Side-chain changes in an antibody Fv against a DUF4314 domain-containing protein

The target, from a Deltaproteobacteria bacterium, had this sequence: MIDVSLKGVRCRAAQEIPDIDGTIGAATEGTIAYELEGEGGQLVNVCWDDGTRSLVSSEEIVITDAVTWQ

The starting Fv, numbered sequentially along each chain, was: VH: QVQLVESGGGLVKPGGSLRLSCAASGFTFSSYNMTWIRQAPGQGLEWVSYITDRDGKTYYADSVKGRFTISRDNAKNSLFLQMNSLRVEDTAVYYCARDDVDGSLDVWGQGTTVTVSS VL: DIQMTQSPSSLSASVGDRVTITCRASQSIIYDLNWYQQKPGKAPKLLIYAASNLASGVPSRFSGSGSGTDFTLTISSLQPEDFATYYCQQEDSTPRYTFGQGTRLEIK

A model of the two together, with the target as the first chain:
């Protein structure tokens, strides 16, 4: 069900992301916890640097880690 | 070996203060968000406070907000909880725990007991 | 706050039994649910994260399932060391975690 292959990879919000507890601002930085397959496609669980977590679409984030995919 | 060890618990009268410490070893303490969880006698687990590794941002349960202060000293691998204006209902075993990026509390200390009694 | 309700509050079972404990969230938490085991006088120990993933070193007789609001912890063949209290915990509203009230599993 969940995919942990990107666990620990740095990312940022590519756009403003609506959330139940408010809005995640564009360029907010975070760390990927895991991915999963949702009804409308791939979803990503992100732990933002302020400690909040969001389940977002993969299109809403950009990987920023300089060294990935080994 | 990954380890968290709490200290600083004791007996205190209502309105008093205590400072809890949590010493970390065996892992890169500065890379983890940290939390305090408490458990009143015979009761379940209750989240108390949280501090992030990157921004140092702090969060508190409503029941302790304004009375408790979480802090960390990454150079000393230490987490702290300053508890002021203590109440009888703050009586509990206090655990520090490491928060993994996946939201799980994967390492816990042994706990330190705080008893608030007149 | 997201409320977590466990059922049953306690149960008695024999070694070898299949045991099921449930946890219900007051709103959807998707897969953001962890399970912990706590023995008397000890700190809780992580068993399951993200609803169904075994933590390192946890025996395969433990399993988790569910999504949304309804979650289940199953022990397929109960061992003597499994008598403990079990807690679910949501991490969807981080950093404001909430725990279920616990399920005490006792020897019959």
């Amino acid at each position: 069900m969940i995919d942990v292959s990107l666990k620990g990879v740095r990312c940022r919000a590519a756009q403003e992301i609506p959330d139940i507890d408010g809005t995640i601002g564009a360029a907010t930085e975070g760390t990927i916890a895991y991915e999963l397959e949702g009804e409308g496609g791939q979803l990503v669980n992100v732990c933002w640097d302020d400690g909040t977590r969001s389940l977002v679409s993969s299109e809403e984030i950009v990987i920023t880690d300089a060294v990935t995919w080994q | 070996q990954v380890q968290l060890v709490e200290s600083g618990g004791g007996l205190v009268k209502p309105g008093g203060s205590l400072r809890l410490s949590c010493a970390a070893s065996g892992f890169t303490f500065s890379s983890y968000n940290m939390t305090w969880i408490r458990q009143a006698p015979g009761q379940g687990l209750e989240w108390v406070s949280y501090i992030t590794d990157r921004d140092g941002k702090t969060y508190y349960a409503d029941s302790v907000k304004g009375r408790f202060t979480i802090s960390r000293d990454n150079a000393k691998n230490s987490l702290f909880l300053q508890m002021n204006s203590l109440r009888v209902e703050d009586t509990a075993v206090y655990y520090c725990a490491r928060d993994d990026v996946d939201g799980s509390l994967d390492v816990w200390g042994q706990g330190t007991t705080v008893t608030v009694s007149s | 706050d997201i409320q977590m309700t466990q059922s049953p509050s306690s149960l008695s079972a024999s070694v070898g039994d299949r045991v099921t404990i449930t946890c219900r969230a007051s709103q959807s938490i998707i897969y953001d649910l962890n399970w912990y085991q706590q023995k008397p006088g000890k700190a809780p120990k992580l068993l399951i994260y993200a609803a169904s993933n075994l933590a390192s070193g946890v025996p395969s007789r433990f399993s988790g399932s569910g999504s949304g609001t309804d979650f289940t912890l199953t022990i397929s063949s109960l061992q003597p060391e499994d008598f403990a209290t079990y807690y679910c915990q949501q991490e969807d509203s981080t950093p404001r975690y909430t725990f279920g009230q616990g399920t005490r599993l006792e020897i019959k």

The site spanned several target strands and adjoining loops. The heavy chain faced its acidic Asp49 and Asp50 and a patch around Lys7, Thr31 and Ala33. The light chain covered a more hydrophobic surface including target Ile2, Tyr34 and Leu36, and both chains met target Arg53. All structures and binding outcomes here were computed, not measured.

1. The first design changed heavy Arg54 to Ile in CDR-H2. The arginine had formed a salt bridge with target Asp49 and lain against target Arg10 despite their like charges. The predicted result was a decrease in binding. Isoleucine touched only Asp49, suggesting that the lost reach or charge pairing outweighed any relief from repulsion.

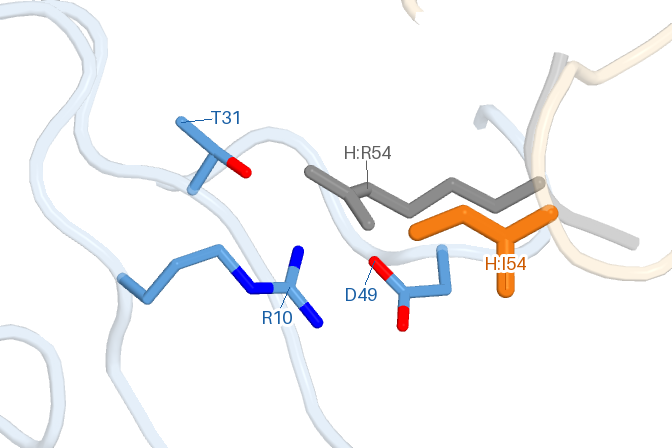
Heavy Arg54 to Ile, with the old side chain gray, the new one orange, and target Arg10, Thr31 and Asp49 blue. Only one of the repeated predictions is pictured each time, with dashes for its possible hydrogen bonds; the description keeps to bonds found in a majority of the models.

2. Heavy Thr52 to Arg and heavy Asp55 to Arg replaced CDR-H2 residues resting on target Asp50 and Asp49, respectively. For this pair, modelled binding became far worse. Neither arginine could be placed reliably. Their charge complemented the acidic loop, so bulk may have been the difficulty.

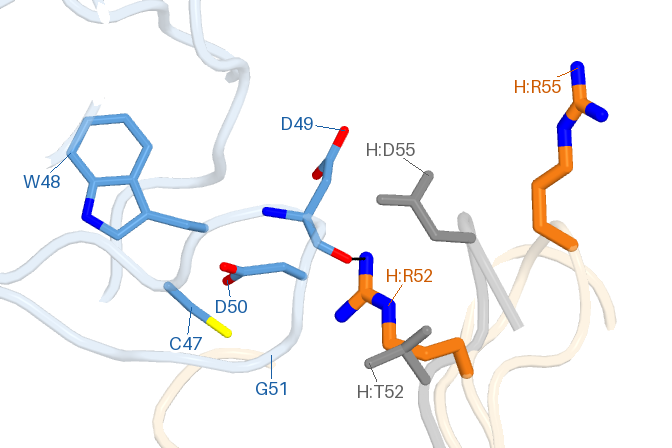
Heavy Thr52 to Arg and Asp55 to Arg, near target Asp49 and Asp50.

3. Heavy Tyr59 to Trp was paired with heavy Val101 to Gly. The CDR-H2 tyrosine had hydrogen-bonded to the backbone of target Asp50; the CDR-H3 valine had touched target Lys7, Thr31 and Ala33, its backbone bonding to target Arg53. The pair was predicted to weaken binding greatly. The pose was uncertain, but glycine would remove packing and loosen the loop, while tryptophan lacks the tyrosine hydroxyl.

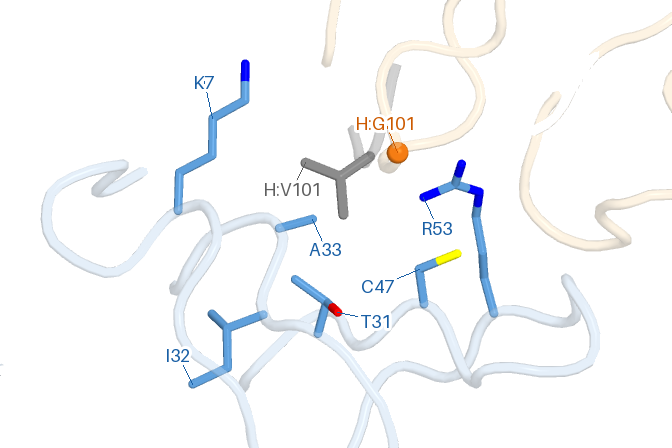
Heavy Val101 to Gly, overlaid on the earlier pose beside target Lys7, Thr31 and Ala33.

4. Heavy Asp102 to Phe removed a CDR-H3 salt bridge to target Lys7, while light Pro95 to Arg replaced a CDR-L3 residue that grazed target Gly51 and Thr52. The design was expected to bind more loosely. No dependable pose emerged to show which larger side chain was responsible.

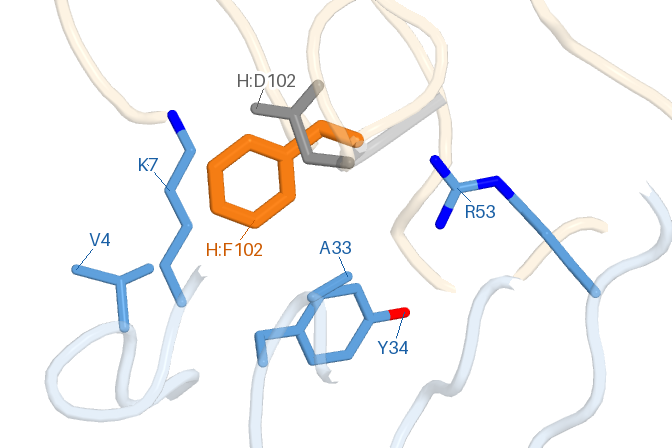
Heavy Asp102 to Phe, near target Lys7, Ala33 and Tyr34.

5. Heavy Thr52 to Pro came with heavy Gly103 to Phe. The threonine had contacted target Asp50, and the CDR-H3 glycine had just reached target Arg53. In the model, the changes appeared to impair binding severely. Their contacts were unresolved, although introducing proline or replacing glycine could each have distorted a loop.

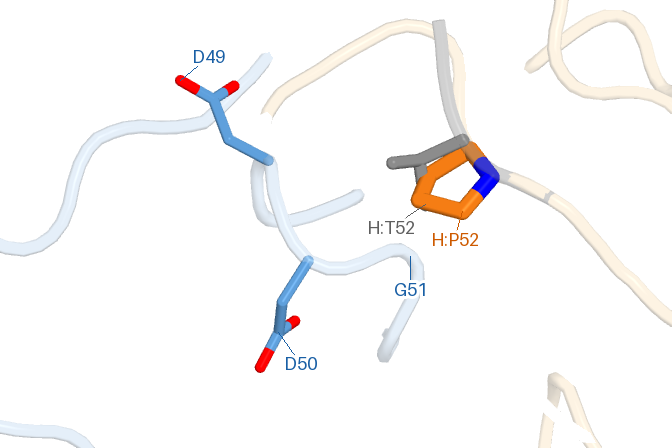
Heavy Thr52 to Pro, overlaid on the earlier pose beside target Asp49, Asp50 and Gly51.

6. Heavy Arg54 to Tyr altered the contact with target Arg10 and Asp49, and light Ile30 to Leu altered a CDR-L1 contact with target Leu55. The computation gave weaker binding. Neither residue was placed with confidence; losing the Asp49 salt bridge was one possible cause.

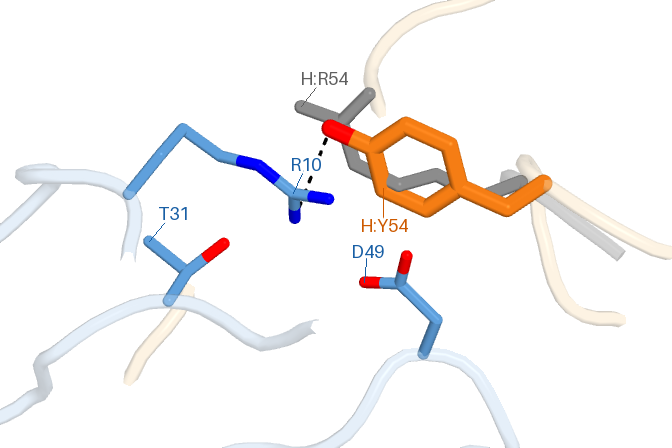
Heavy Arg54 to Tyr, near target Arg10, Thr31 and Asp49.

7. Heavy Thr52 to Tyr, beside target Asp50, accompanied heavy Asp100 to Gln in CDR-H3. The aspartate had made a salt bridge to target Lys7 and a backbone hydrogen bond to target Arg53. The predicted result was a large decrease in binding. With no reliable pose, crowding by tyrosine and loss of the charge pair were both plausible.

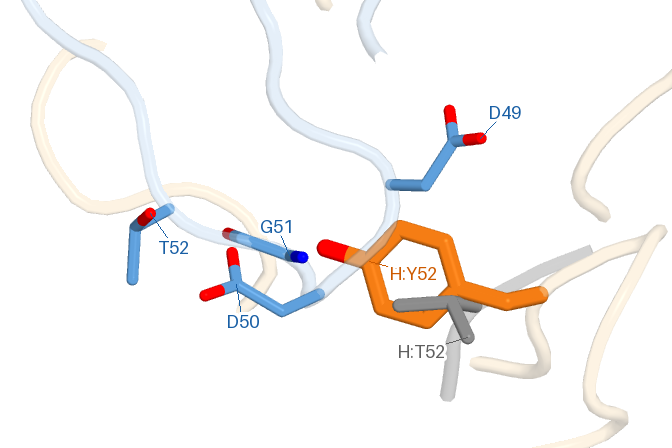
Heavy Thr52 to Tyr, near target Asp49, Asp50 and Gly51.

8. Heavy Tyr59 to Asn and light Asp32 to Phe, in CDR-L1, replaced hydrogen-bond partners of target Asp50 and Asn45, respectively. Here, modelled binding stayed about where it was, and the starting Fv remained the working design. Asparagine made no lasting contact, while phenylalanine lay against Asn45. Light Ser93 gained a backbone hydrogen bond with target Arg53 as light Thr94 lost touch with it, so gains and losses may have cancelled.

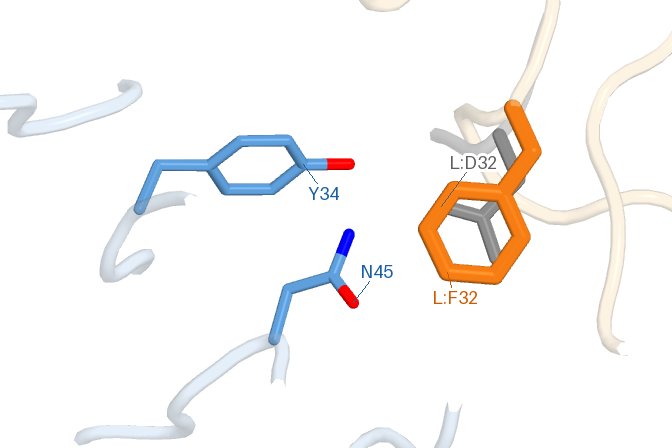
Light Asp32 to Phe, near target Tyr34 and Asn45.

9. Heavy Asn33 to Val changed a CDR-H1 residue that only brushed target Cys47 and Gly51. It was predicted to weaken binding. The valine's position was uncertain, and such faint original contacts did not explain the loss.

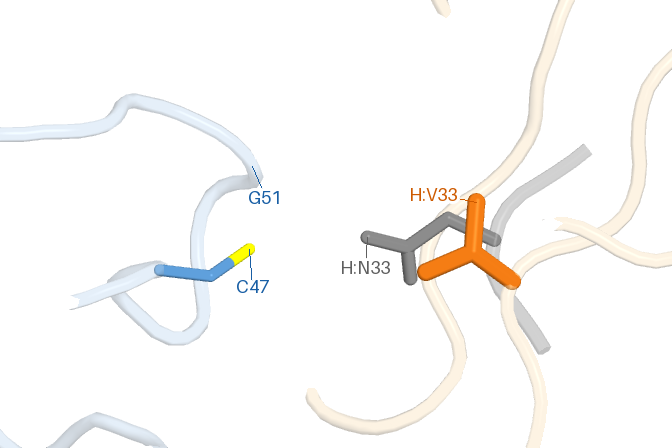
Heavy Asn33 to Val, near target Cys47 and Gly51.

10. Light Pro95 to Ala removed the ring that had skimmed target Gly51 and Thr52. The variant was expected to bind more tightly and became the working design. Alanine touched the same residues just as lightly. Elsewhere, heavy Tyr50 met target Gly51, light Glu91 settled against target Arg53, and light Ser93 hydrogen-bonded to target Asp21, while heavy Tyr59 and light Thr94 lost packing. Releasing proline's backbone constraint probably let other residues fit better.

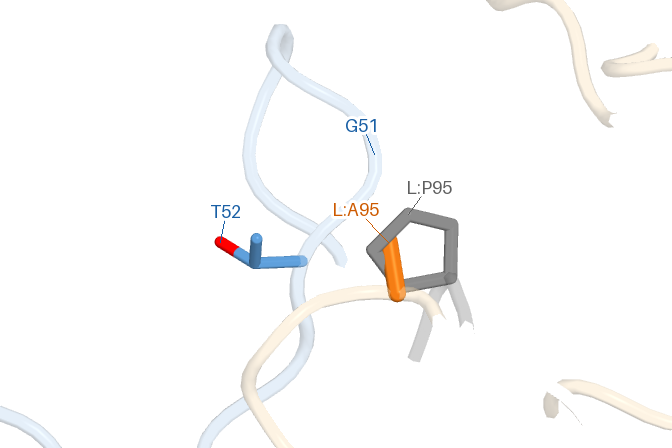
Light Pro95 to Ala, near target Gly51 and Thr52.

11. Heavy Val101 to Gln changed the side chain nestled against target Thr31 and Ala33. In the model, this appeared to impair binding severely. No trustworthy pose resulted. The patch probably favored a compact hydrophobic group over a longer polar one, a reading also consistent with the glycine design.

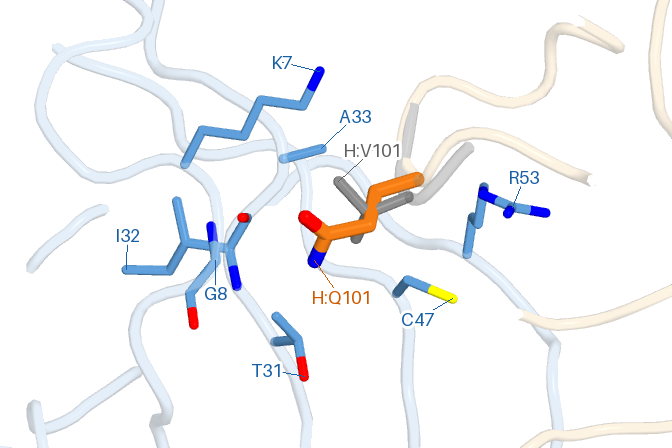
Heavy Val101 to Gln, overlaid on the earlier pose beside target Lys7, Thr31 and Ala33.

12. Heavy Lys57 to Arg was combined with heavy Asp99 to Trp. The CDR-H2 lysine had rested on target Asp50, and the CDR-H3 aspartate had formed a salt bridge with target Arg53. The computation gave much weaker binding. The new contacts could not be assigned. Trading a paired charge for a bulky ring seemed the likelier cause, but was not tested alone.

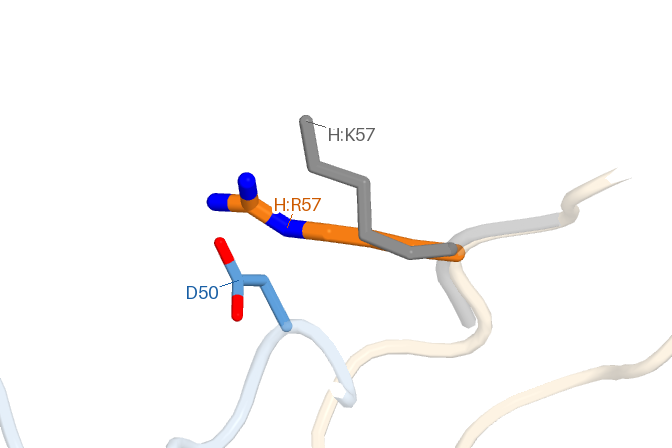
Heavy Lys57 to Arg, overlaid on the earlier pose beside target Asp50.

13. Light Ala50 to Val and light Asn53 to Gln enlarged CDR-L2 residues touching target Tyr34 and Ile2, respectively. The predicted result was an increase in binding, and both changes were kept. Valine contacted both Ile2 and Tyr34, and glutamine reached target Val4. Heavy Asp100 also gained packing against target Lys7, and light Asp32 against target Tyr34. Together, the changes probably covered the hydrophobic surface more fully.

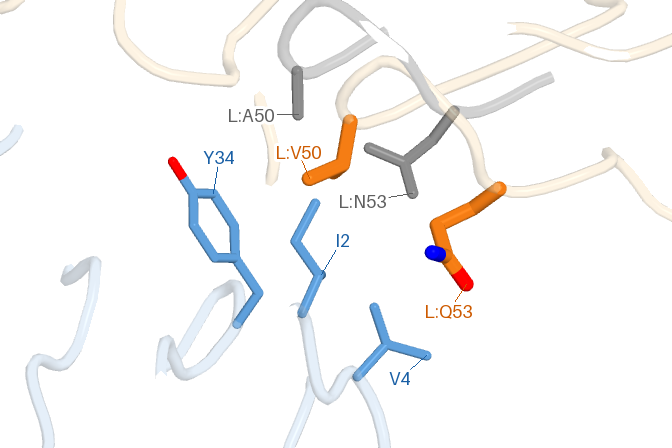
Light Ala50 to Val and Asn53 to Gln, near target Ile2, Val4 and Tyr34.

14. Heavy Asp55 to Glu lengthened an acid lying against target Asp49 and Asp50, while heavy Asp102 to Val removed a salt bridge to target Lys7. With this pair, modelled binding got better, and both entered the working design. Glutamate stayed against the like-charged Asp49 but left Asp50, and valine contacted target Lys7 and Ala33. Nonpolar packing may have repaid the lost bridge, since heavy Asp100 still paired with Lys7, but either change could have contributed.

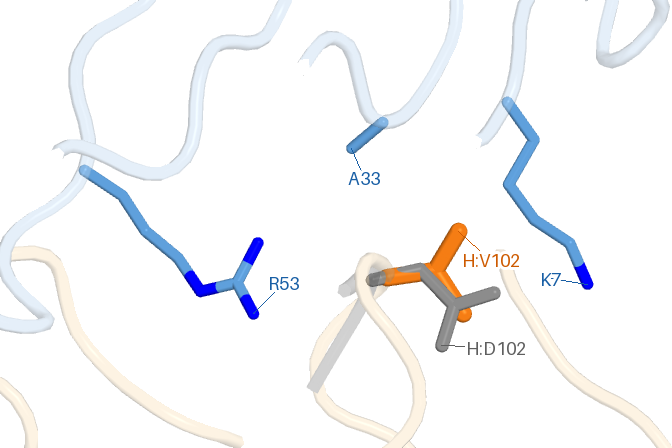
Heavy Asp102 to Val, near target Lys7, Ala33 and Arg53.

15. Heavy Tyr59 to Asn was combined with light Ser93 to His in CDR-L3. The tyrosine had hydrogen-bonded to target Asp50, and the serine to target Asp21 and Arg53. The variant was expected to bind about as tightly as the working design and was not adopted. Histidine kept both bonds and added packing against target Ile20 and Asp21. Asparagine held no stable contact and heavy Asp100 lost its packing against target Lys7, perhaps offsetting that gain.

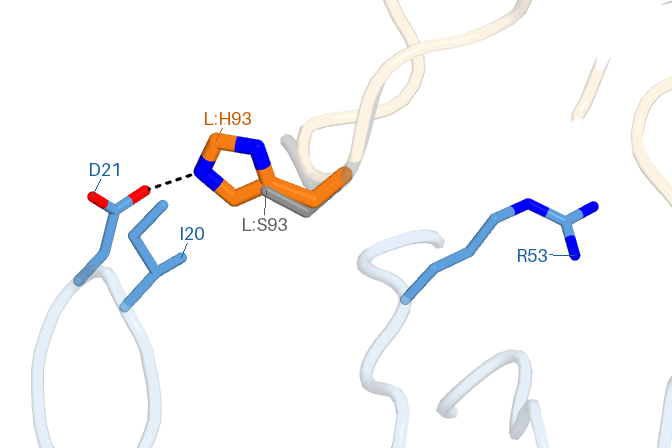
Light Ser93 to His, near target Ile20, Asp21 and Arg53.

16. Light Asp32 to Tyr replaced a residue that by then lay against target Tyr34 and hydrogen-bonded to it. In the model, the change appeared to impair binding. The ring touched target Ile2 and Tyr34 without that bond. Light Tyr31 lost contact with target Ile2 and Leu36, and heavy Asp100 lost packing against target Lys7. Phenylalanine had been tolerated in an earlier pairing, so any crowding may have depended on the hydroxyl or the altered surroundings.

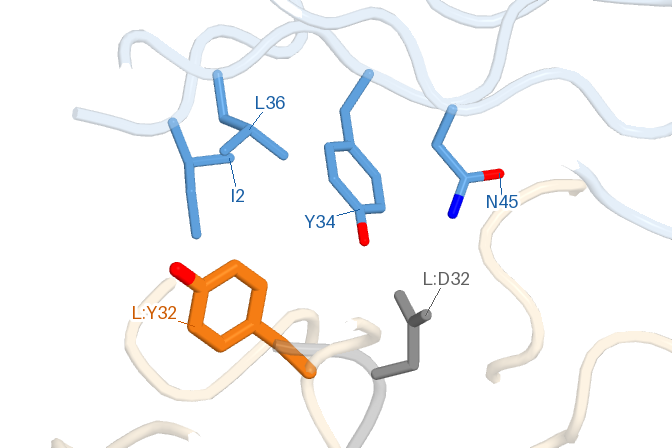
Light Asp32 to Tyr, near target Ile2, Tyr34 and Leu36.

17. Heavy Arg54 to Tyr accompanied light Gln53 to Ala. The arginine had contacted target Arg10 and Asp49, and the glutamine target Val4. The computation gave weaker binding. Tyrosine retained both neighbors, whereas alanine made no consistent contact. Losing Val4 may have mattered, as may losing the positive charge beside Asp49.

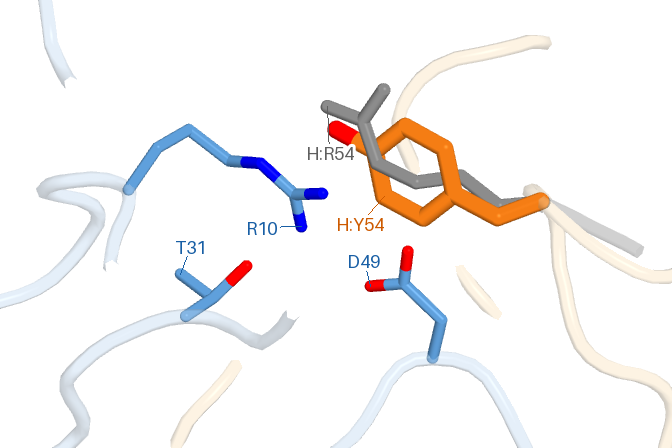
Heavy Arg54 to Tyr, beside target Arg10, Thr31 and Asp49.

Design 14 was the best overall, carrying light Ala95, Val50 and Gln53 with heavy Glu55 and Val102. It was predicted to bind far better than the start, with moderate confidence in its modelled interface.

Its sequence was: VH: QVQLVESGGGLVKPGGSLRLSCAASGFTFSSYNMTWIRQAPGQGLEWVSYITDREGKTYYADSVKGRFTISRDNAKNSLFLQMNSLRVEDTAVYYCARDDVVGSLDVWGQGTTVTVSS VL: DIQMTQSPSSLSASVGDRVTITCRASQSIIYDLNWYQQKPGKAPKLLIYVASQLASGVPSRFSGSGSGTDFTLTISSLQPEDFATYYCQQEDSTARYTFGQGTRLEIK

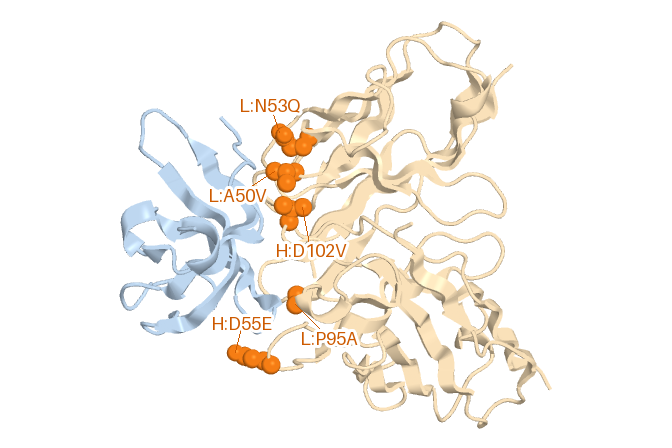
The final complex, with the target pale blue, the binder pale orange and the changed side chains as orange spheres.

The predictions favored compact hydrophobic residues at heavy 101 and 102, over target Ala33, and at light 50, over target Ile2 and Tyr34, with light 53 long enough to reach target Val4. They favored a design retaining acids at heavy 100 and light 91, opposite target Lys7 and Arg53, hydrogen-bonding groups at light 32 and 93, and alanine at light 95. Heavy Tyr59 appeared more replaceable than heavy Asn33, Thr52 or Arg54. Changes to avoid included glutamine at heavy 101 and tyrosine at light 32 and, on the evidence of paired changes only, glycine at heavy 101, proline at heavy 52 and bulky residues at heavy 52, 99, 102 or 103.